# Shaping an antibody against a YolD-like protein

A tryptophan on a helix, with acidic and aliphatic neighbours, is the most distinctive residue of this site on the target, a YolD-like protein. The binder is an antibody Fv. Every structure and binding outcome here is computed, and none is measured.

Target: MENQSWGTPKIEGRGMVKWQPFASLPEQFIGISEMINDLNKVPKPIVSEDMWEQIERGLIHSMQTHEEILISYYRDGLIHDMYINVQHIEPMLKTIYCTDAFGLNTEFKFDELINMY

Starting design: VH: QVQLVQSGAEVKKPGASVKVSCKASGYTFTLQLFNWVRQAPGQGLEWMGLIDFLIPETNYAQKLQGRVTMTTDTSTSTAYMELRSLRSDDTAVYYCARQDLPQALAYWGQGTLVTVSS VL: DIQMTQSPSSLSASVGDRVTITCKASQNAYEPDGWYQQKPGKAPKRLIYSANNLASGVPSRFSGSGSGTEFTLTISNLQPEDFATYYCQQNSGDLYTFGQGTKLEIK

Modelled complex:
Amino acid sequence: MENQSWGTPKIEGRGMVKWQPFASLPEQFIGISEMINDLNKVPKPIVSEDMWEQIERGLIHSMQTHEEILISYYRDGLIHDMYINVQHIEPMLKTIYCTDAFGLNTEFKFDELINMY
Amino acid sequence: QVQLVQSGAEVKKPGASVKVSCKASGYTFTLQLFNWVRQAPGQGLEWMGLIDFLIPETNYAQKLQGRVTMTTDTSTSTAYMELRSLRSDDTAVYYCARQDLPQALAYWGQGTLVTVSS
Amino acid sequence: DIQMTQSPSSLSASVGDRVTITCKASQNAYEPDGWYQQKPGKAPKRLIYSANNLASGVPSRFSGSGSGTEFTLTISNLQPEDFATYYCQQNSGDLYTFGQGTKLEIK
């Protein structure tokens, strides 16, 4: 029995929703994705003061050495992991400017960060 | 642990200037925002401004623009707040407070009483 | 500028009581912020950050809540050491504002 994968709509073998007659098929996938995301939402984790010190050290290290670091962040009720390279930290805006693994610009607010590996 | 130690109490006459220091010890980050907050006798807390410790950009409360200067000395891990053209209503306890990543004003100095009287 | 209006300005309560202090912002705060306790002659002490996160070493009888324009501090099972003045604070980008304070006195 195939267990339907929560998080991303699963279209096994690409057979279930190939050019099907439903005109709103993309809208169905969006709705299913939102429902799965709602089921997986968790409360925002509490970050210890020791973990904040570790995160700050890691961010500064990445910015100074240009090394990629792995972070966890909380956004829209979900916990995510991402490899980033820290480019600039703006303390007055509480914002970290980064590039992702593909070199694309991304940013995080300080309070979104919950862990560093 | 992080500690903020401020300079001692001062007595000034109207029209003078005062410079309060705030020395940080313990863990030192490059991401430090030093805030200055004052409290007149029997009154609430009044935010004065902040300075980025490493790149000494400042943001001052509008009420104090033109009278306040905040600076840093990275070699001694010290932040400074200078208030000029003192008036009697500048009599207050002056606090430095350090803002850490997403934690409000986590660390406070012990306060510096500045008394402005004729 | 976001202005913070704190209520009540003073409050009398007994040991064991439950009290609630409210802060209202004049517009949606970008970053909900913290609550501070101050005793006479002492520097303020952080109680709550990011609206509802309890600071290290703060008893669990303190709790924060709220979002947008309204934030509350609740103290359950009030203890003798809780009689102090309480301040809310918010920041919105580069602007920081304290509420005017709430003095909590023993009845």
């Amino acid at each position: 029995m195939e267990n339907q994968s929560w998080g991303t709509p699963k279209i096994e073998g690409r057979g279930m929703v190939k050019w099907q007659p439903f005109a709103s098929l993309p809208e169905q996938f969006i709705g299913i994705s939102e429902m799965i995301n709602d089921l997986n939402k968790v409360p925002k984790p509490i970050v210890s003061e020791d973990m904040w010190e570790q995160i700050e050290r890691g961010l500064i290290h990445s910015m100074q050495t240009h090394e990629e670091i792995l972070i966890s962040y909380y956004r829209d009720g979900l916990i995510h992991d991402m490899y980033i390279n820290v480019q600039h930290i703006e303390p007055m805006l509480k914002t970290i400017y980064c590039t992702d693994a593909f070199g694309l610009n991304t940013e995080f607010k300080f309070d979104e960060l919950i862990n560093m590996y | 642990q992080v500690q903020l130690v401020q300079s001692g109490a001062e007595v000034k006459k109207p029209g003078a200037s005062v410079k309060v220091s705030c020395k940080a010890s313990g863990y030192t980050f490059t991401l430090q925002l030093f805030n200055w907050v004052r409290q007149a006798p029997g009154q609430g807390l009044e935010w004065m401004g902040l300075i980025d410790f490493l790149i000494p950009e400042t943001n001052y409360a509008q009420k104090l623009q033109g009278r306040v200067t905040m600076t840093t000395d990275t070699s001694t891990s010290t932040a400074y707040m200078e208030l000029r053209s003192l008036r009697s209503d500048d009599t207050a306890v002056y606090y430095c407070a350090r803002q850490d990543l997403p934690q409000a004003l986590a660390y406070w100095g012990q306060g510096t009483l500045v008394t402005v009287s004729s | 500028d976001i202005q913070m209006t704190q209520s009540p300005s003073s409050l009398s309560a007994s040991v064991g009581d439950r009290v609630t202090i409210t802060c209202k912002a004049s517009q949606n705060a970008y970053e909900p912020d913290g609550w501070y306790q101050q005793k006479p002659g002492k520097a303020p002490k952080r109680l709550i950050y990011s609206a509802n996160n309890l600071a290290s070493g703060v008893p669990s009888r303190f709790s924060g809540s709220g979002s947008g324009t309204e934030f509350t501090l609740t103290i359950s099972n009030l203890q003798p050491e809780d009689f102090a003045t309480y301040y809310c604070q918010q920041n919105s980008g580069d602007l920081y504002t304290f509420g005017q304070g709430t003095k909590l006195e023993i009845k």

Binder residues are marked HC (heavy chain) or LC (light chain) and numbered sequentially along each chain; unmarked residues belong to the target. Each variant is built on the best design so far, called the reference, and compared with it.

## HC P102A + LC A55D

Problem: What happens when CDR-H3 gives up a proline and CDR-L2 gains an acid?

Solution: Predicted binding is reduced, so the starting design remains the reference. Neither design can be placed reliably on the target, which leaves no contacts to explain the difference.

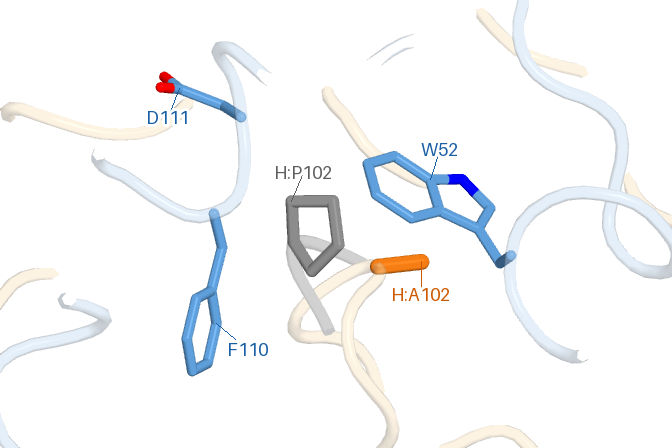
HC P102A with target Trp52, Phe110 and Asp111; close-ups show the old side chain gray, the new one orange and target residues blue. Here and below, any dashes link polar atoms that lie close in one sampled model; only those that persist from model to model count as bonds in the text.

## HC Q32F + HC D52H + LC D94N

Problem: What follows from placing phenylalanine in CDR-H1 and replacing aspartates in CDR-H2 and CDR-L3?

Solution: Predicted binding is improved, and this variant becomes the reference. A credible binding orientation emerges. HC Phe32 lies against Glu56, while HC His52 hydrogen-bonds to Glu90 and rests on Pro91 and Met92. LC Asn94 contacts Met92 and bonds to its backbone. Shedding negative charge plausibly suits this acidic surface, though no substitution can be credited individually.

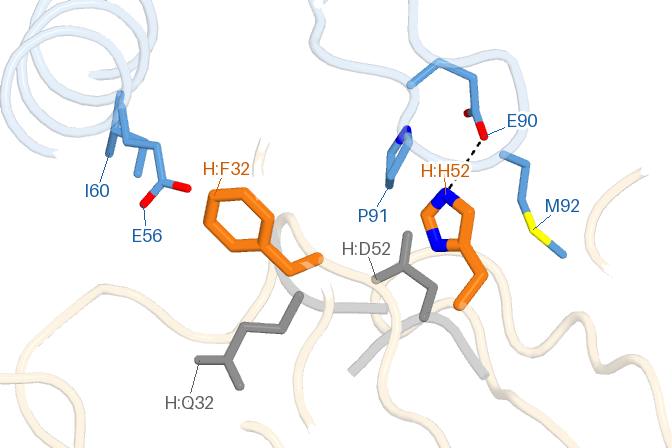
HC D52H + HC Q32F with target Glu56, Ile60, Glu90, Pro91 and Met92.

## LC S56N + LC N91E

Problem: How does an amide in CDR-L2 fare alongside an acid in CDR-L3?

Solution: The pair is expected to enhance affinity and is carried forward. LC Asn56 keeps serine's packing and backbone hydrogen bond with Glu49, and adds a bond to Asp50. Where LC Asn91 only grazed Lys94, glutamate forms a salt bridge. Either gain could matter, and an acid seems acceptable when it has a positive partner.

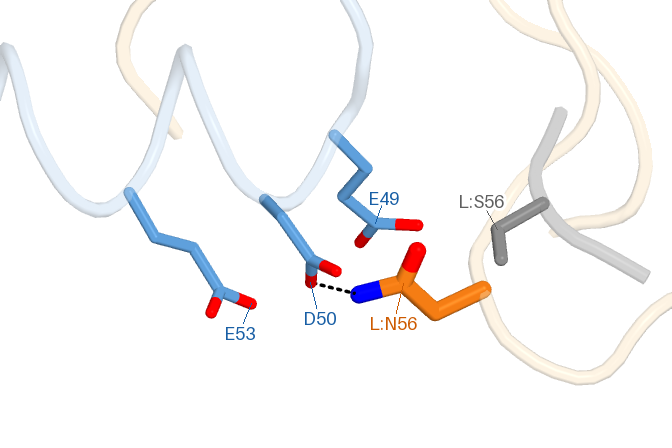
LC S56N with target Glu49, Asp50 and Glu53.

## HC T28G + LC A55D

Problem: What do glycine in CDR-H1 and aspartate in CDR-L2 do together?

Solution: Predicted binding is sharply reduced, and the reference stays. HC Thr28 sat against Ile60 and hydrogen-bonded to Gln64, while LC Ala55 lightly touched Glu49. The variant has no dependable placement at all. Glycine removes the contacting side chain and aspartate may repel Glu49, but their effects cannot be separated.

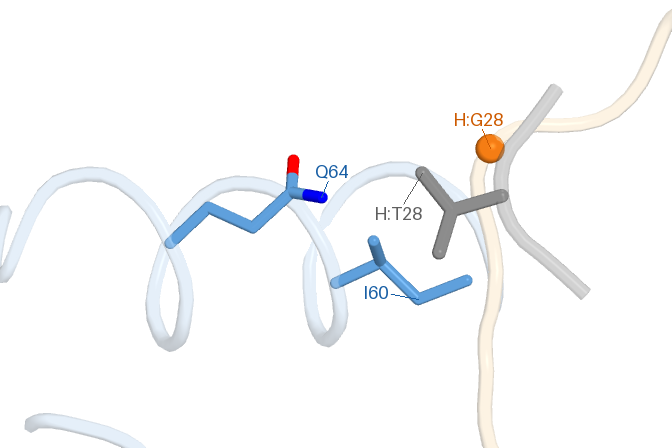
HC T28G, laid onto the reference's pose, with target Ile60 and Gln64.

## HC L31V + HC P102A

Problem: What comes of smaller side chains in CDR-H1 and CDR-H3?

Solution: This variant is predicted to bind better and takes over as the reference. HC Leu31 contacted Ile60 and Met63; valine keeps Ile60 and meets Ile89 instead. HC Ala102 rests on Trp52 as proline did, and HC Gln103 gains a hydrogen bond to Lys94. Valine may fit the nonpolar patch better, or losing proline may let CDR-H3 adjust.

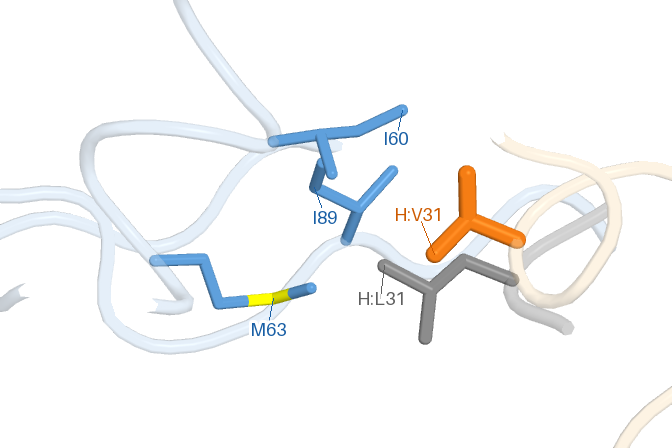
HC L31V with target Ile60, Met63 and Ile89.

## HC Y27F + HC D100Y

Problem: Suppose CDR-H1 loses a hydroxyl while CDR-H3 trades an acid for an aromatic ring. Which way does the prediction move?

Solution: The variant is predicted to bind far worse and is dropped. HC Tyr27 skimmed Glu53, Glu56 and Arg57, whereas phenylalanine makes no lasting contact. HC Asp100 scarcely reached Glu56; tyrosine presses on Glu49 and Trp52. Meanwhile HC Leu101 loses Ile55 and LC Tyr49 loses Trp52, suggesting that the new ring displaces existing packing.

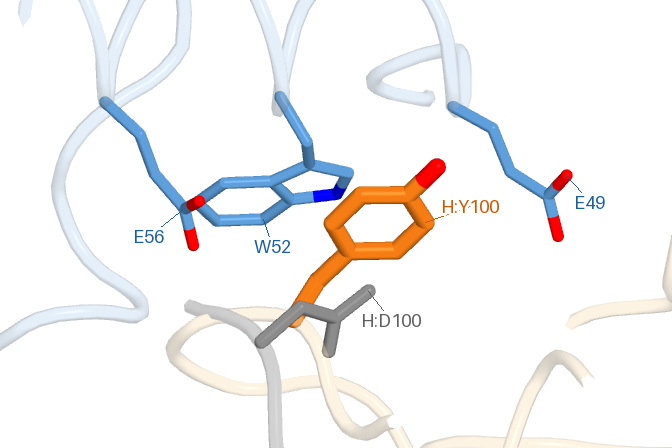
HC D100Y with target Glu49, Trp52 and Glu56.

## HC F32L + LC Y49F + LC A55V

Problem: How do nonpolar replacements in CDR-H1, the LC framework and CDR-L2 add up?

Solution: Predicted binding is essentially unchanged, so the reference holds. Compared with phenylalanine, HC Leu32 keeps Glu56 but exchanges Ile60 for Phe110. LC Phe49 lies against Glu49 and Trp52, without tyrosine's hydrogen bonds to the Val47 and Glu49 backbone. LC Val55, like alanine, just brushes Glu49. HC His52 also loses Met92, and HC Gln103 its bond to Lys94. These losses appear either inexpensive or offset.

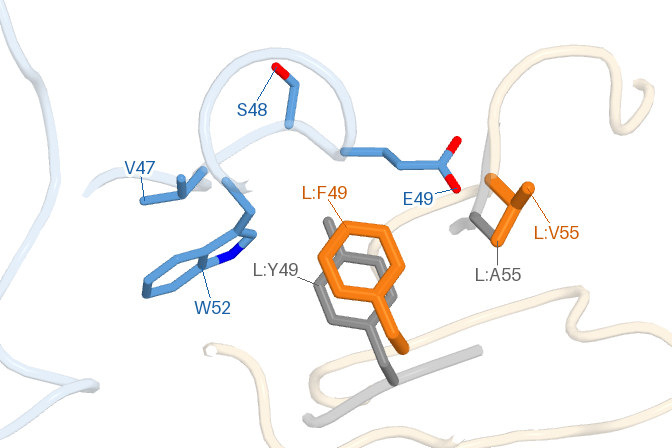
LC Y49F + LC A55V with target Val47, Ser48, Glu49 and Trp52.

## LC A55V + LC N94E

Problem: What if valine in CDR-L2 comes with glutamate in CDR-L3?

Solution: Expected affinity stays about level, and neither substitution is kept. LC Val55 now sits more fully against Glu49. LC Glu94 retains asparagine's packing with Met92 but lacks its backbone bond. Elsewhere, HC Phe32 reaches Phe110, HC Gln99 bonds to the Pro91 backbone, and LC Glu31 meets Lys94 as HC Gln103 leaves it. HC Glu57 no longer crowds the like-charged Glu90. Gains and losses seem to cancel.

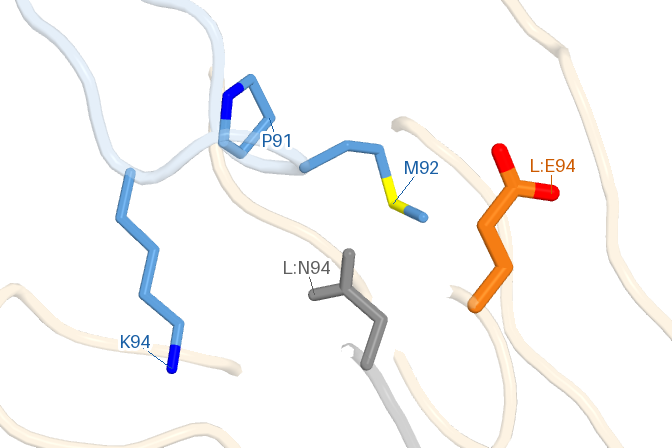
LC N94E with target Pro91, Met92 and Lys94.

## HC Y27I + HC L101T + LC Y49F

Problem: What results from isoleucine in CDR-H1, threonine in CDR-H3 and phenylalanine in the LC framework?

Solution: The combination is expected to reduce affinity greatly and is set aside. HC Ile27 loses tyrosine's faint contacts, and LC Phe49 again lacks the backbone bonds. HC Thr101 keeps Trp52, Glu56 and Phe110, even hydrogen-bonding to Glu56, but loses leucine's contact with Ile55. HC His52 leaves Met92, and the HC Gln103 bond to Lys94 disappears.

Those last losses and LC Y49F were tolerated earlier, so suspicion falls on a short, polar threonine in a hydrophobic patch, although it is not tested alone.

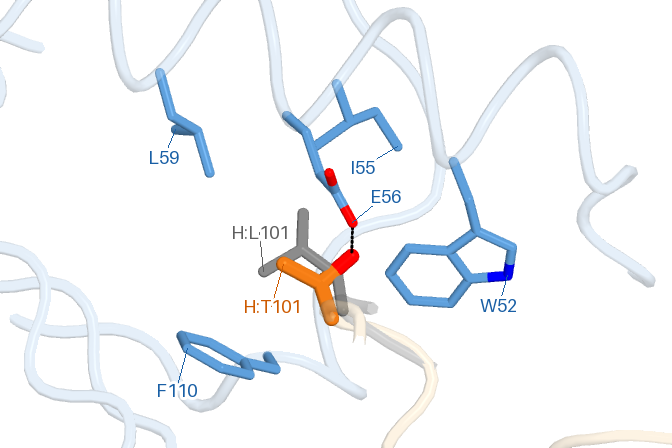
HC L101T with target Trp52, Ile55, Glu56, Leu59 and Phe110.

## HC Y27N

Problem: What does exchanging this CDR-H1 ring for a small amide do?

Solution: Predicted binding is about the same, and the reference stands. Tyrosine's glancing contacts with Glu53, Glu56 and Arg57 give way to an equally marginal one with Gln64. The position appears peripheral.

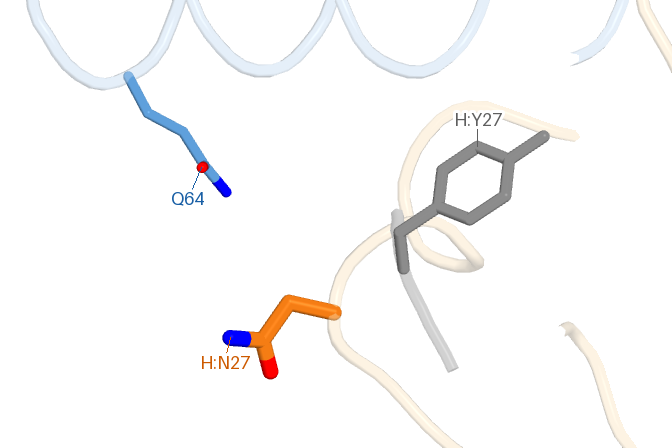
HC Y27N with target Gln64, the reference laid onto the variant's pose.

## HC Y27F

Problem: How does phenylalanine behave on its own at that CDR-H1 position?

Solution: It leaves predicted binding practically unchanged and is not adopted. Tyrosine's light contacts vanish, and the new ring finds no stable partner. This points to HC D100Y as the likely cause of the large drop with HC Y27F + HC D100Y.

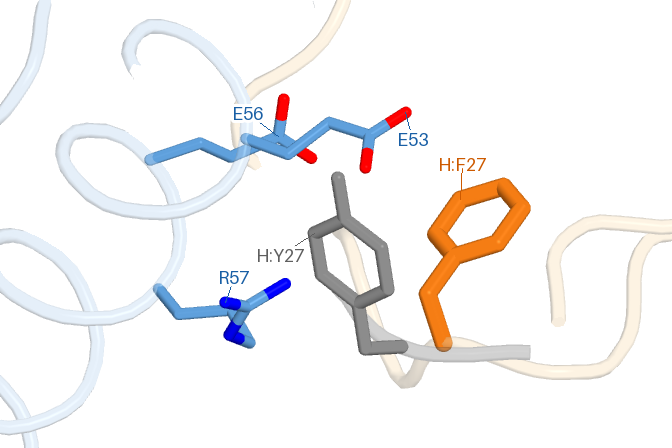
HC Y27F with target Glu53, Glu56 and Arg57.

## HC F32H + HC Q103W + LC Y49W

Problem: What about histidine in CDR-H1, with tryptophans in CDR-H3 and the LC framework?

Solution: Predicted binding is reduced, leaving the reference in place. HC His32 hydrogen-bonds to Glu56 but gives up phenylalanine's packing there and on Ile60. HC Trp103 keeps Lys94 and Phe110 and adds Asp111, without glutamine's bond to Lys94. LC Trp49 retains Trp52 but loses the backbone bonds. HC Leu101 also loses Ile55, and LC Asn56 a bond to Glu49. The bulkier rings may unsettle their neighbours, but no single cause is isolated.

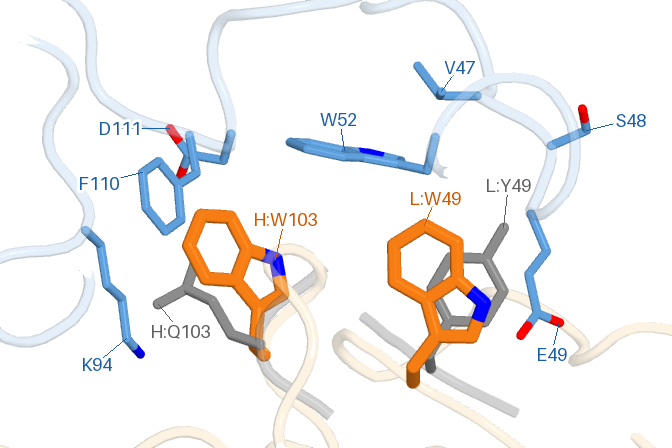
LC Y49W + HC Q103W with target Val47, Glu49, Trp52, Lys94, Phe110 and Asp111.

## LC Y49Q + LC N56Q

Problem: What is the effect of glutamine in both the LC framework and CDR-L2?

Solution: This variant is predicted to bind worse and is discarded. LC Gln49 keeps neither tyrosine's backbone bonds nor its contact with Trp52. LC Gln56 preserves packing and its main-chain bond with Glu49, but loses asparagine's side-chain bonds to Glu49 and Asp50. Shape and reach probably matter as much as the ability to hydrogen-bond.

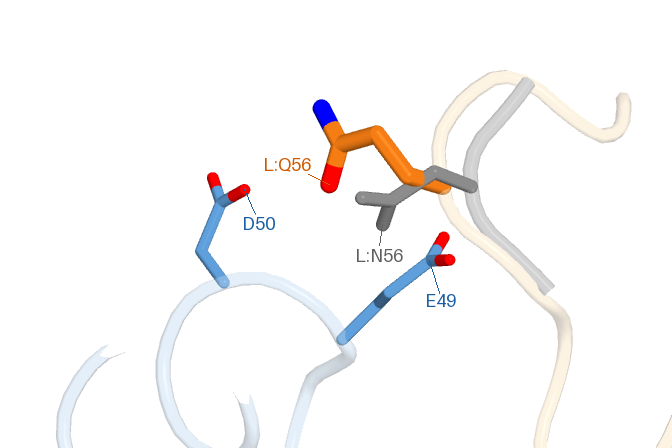
LC N56Q with target Glu49 and Asp50.

## LC N53V

Problem: What happens when a CDR-L2 amide becomes a branched hydrocarbon?

Solution: Predicted binding is improved, and the substitution is kept. LC Asn53 hardly met Ile46, whereas valine settles against it. As the only change it earns the credit, probably because it gives a nonpolar loop residue a matching partner.

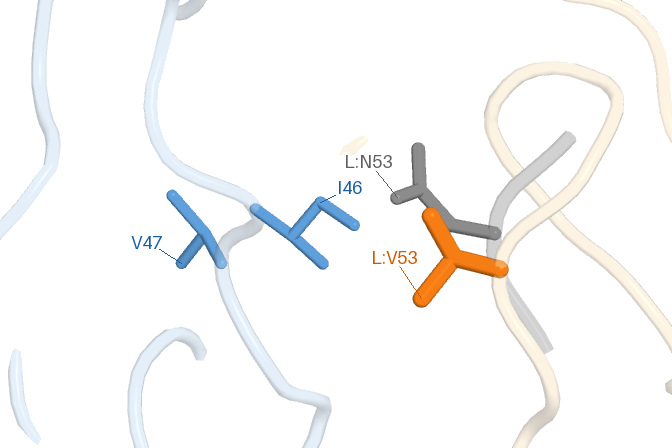
LC N53V with target Ile46 and Val47.

## The resulting design and what the target wants

The best design carries HC L31V + HC Q32F + HC D52H + HC P102A + LC N53V + LC S56N + LC N91E + LC D94N. It is predicted to bind far better than the start, with moderate confidence in the modelled interface.

Final design: VH: QVQLVQSGAEVKKPGASVKVSCKASGYTFTVFLFNWVRQAPGQGLEWMGLIHFLIPETNYAQKLQGRVTMTTDTSTSTAYMELRSLRSDDTAVYYCARQDLAQALAYWGQGTLVTVSS VL: DIQMTQSPSSLSASVGDRVTITCKASQNAYEPDGWYQQKPGKAPKRLIYSANVLANGVPSRFSGSGSGTEFTLTISNLQPEDFATYYCQQESGNLYTFGQGTKLEIK

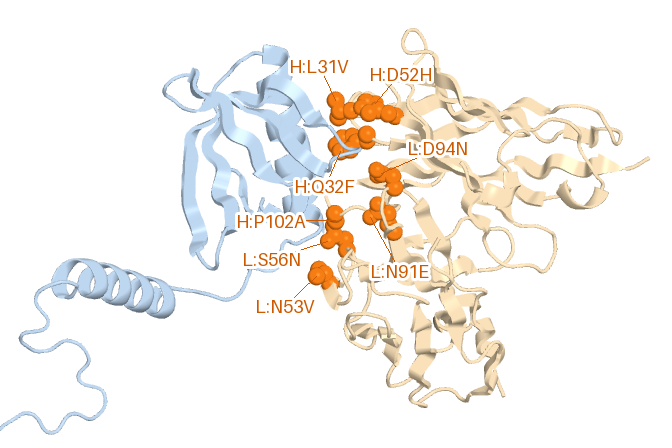
The whole final complex, target pale blue and binder pale orange, with side chains that differ from the start as orange spheres.

The predictions favor modestly sized hydrophobic groups around Trp52: HC Leu101, which also reaches Ile55 and Phe110, and HC Ala102. LC Tyr49 adds an aromatic ring whose hydroxyl appears less essential. Nonpolar packing extends through HC Val31 and HC Phe32 at Ile60, and LC Val53 at Ile46. HC Leu33, HC Leu50 and HC His52 cover the Pro91–Met92 loop.

They also favor polar groups with specific partners: LC Asn56 with Glu49 and Asp50, and LC Glu91 with Lys94. HC Arg98 and LC Arg46, never varied, form salt bridges with Glu56 and Glu49 respectively. HC Thr28 seems worth preserving, while HC position 27 tolerates change.

Judging from combined substitutions, the predictions favor avoiding an acid at LC position 55, a large ring at HC position 100, a short polar residue at HC position 101, and glutamine or tryptophan at LC position 49. New contacts did not rescue predicted binding in any variant that lost the packing against Ile55.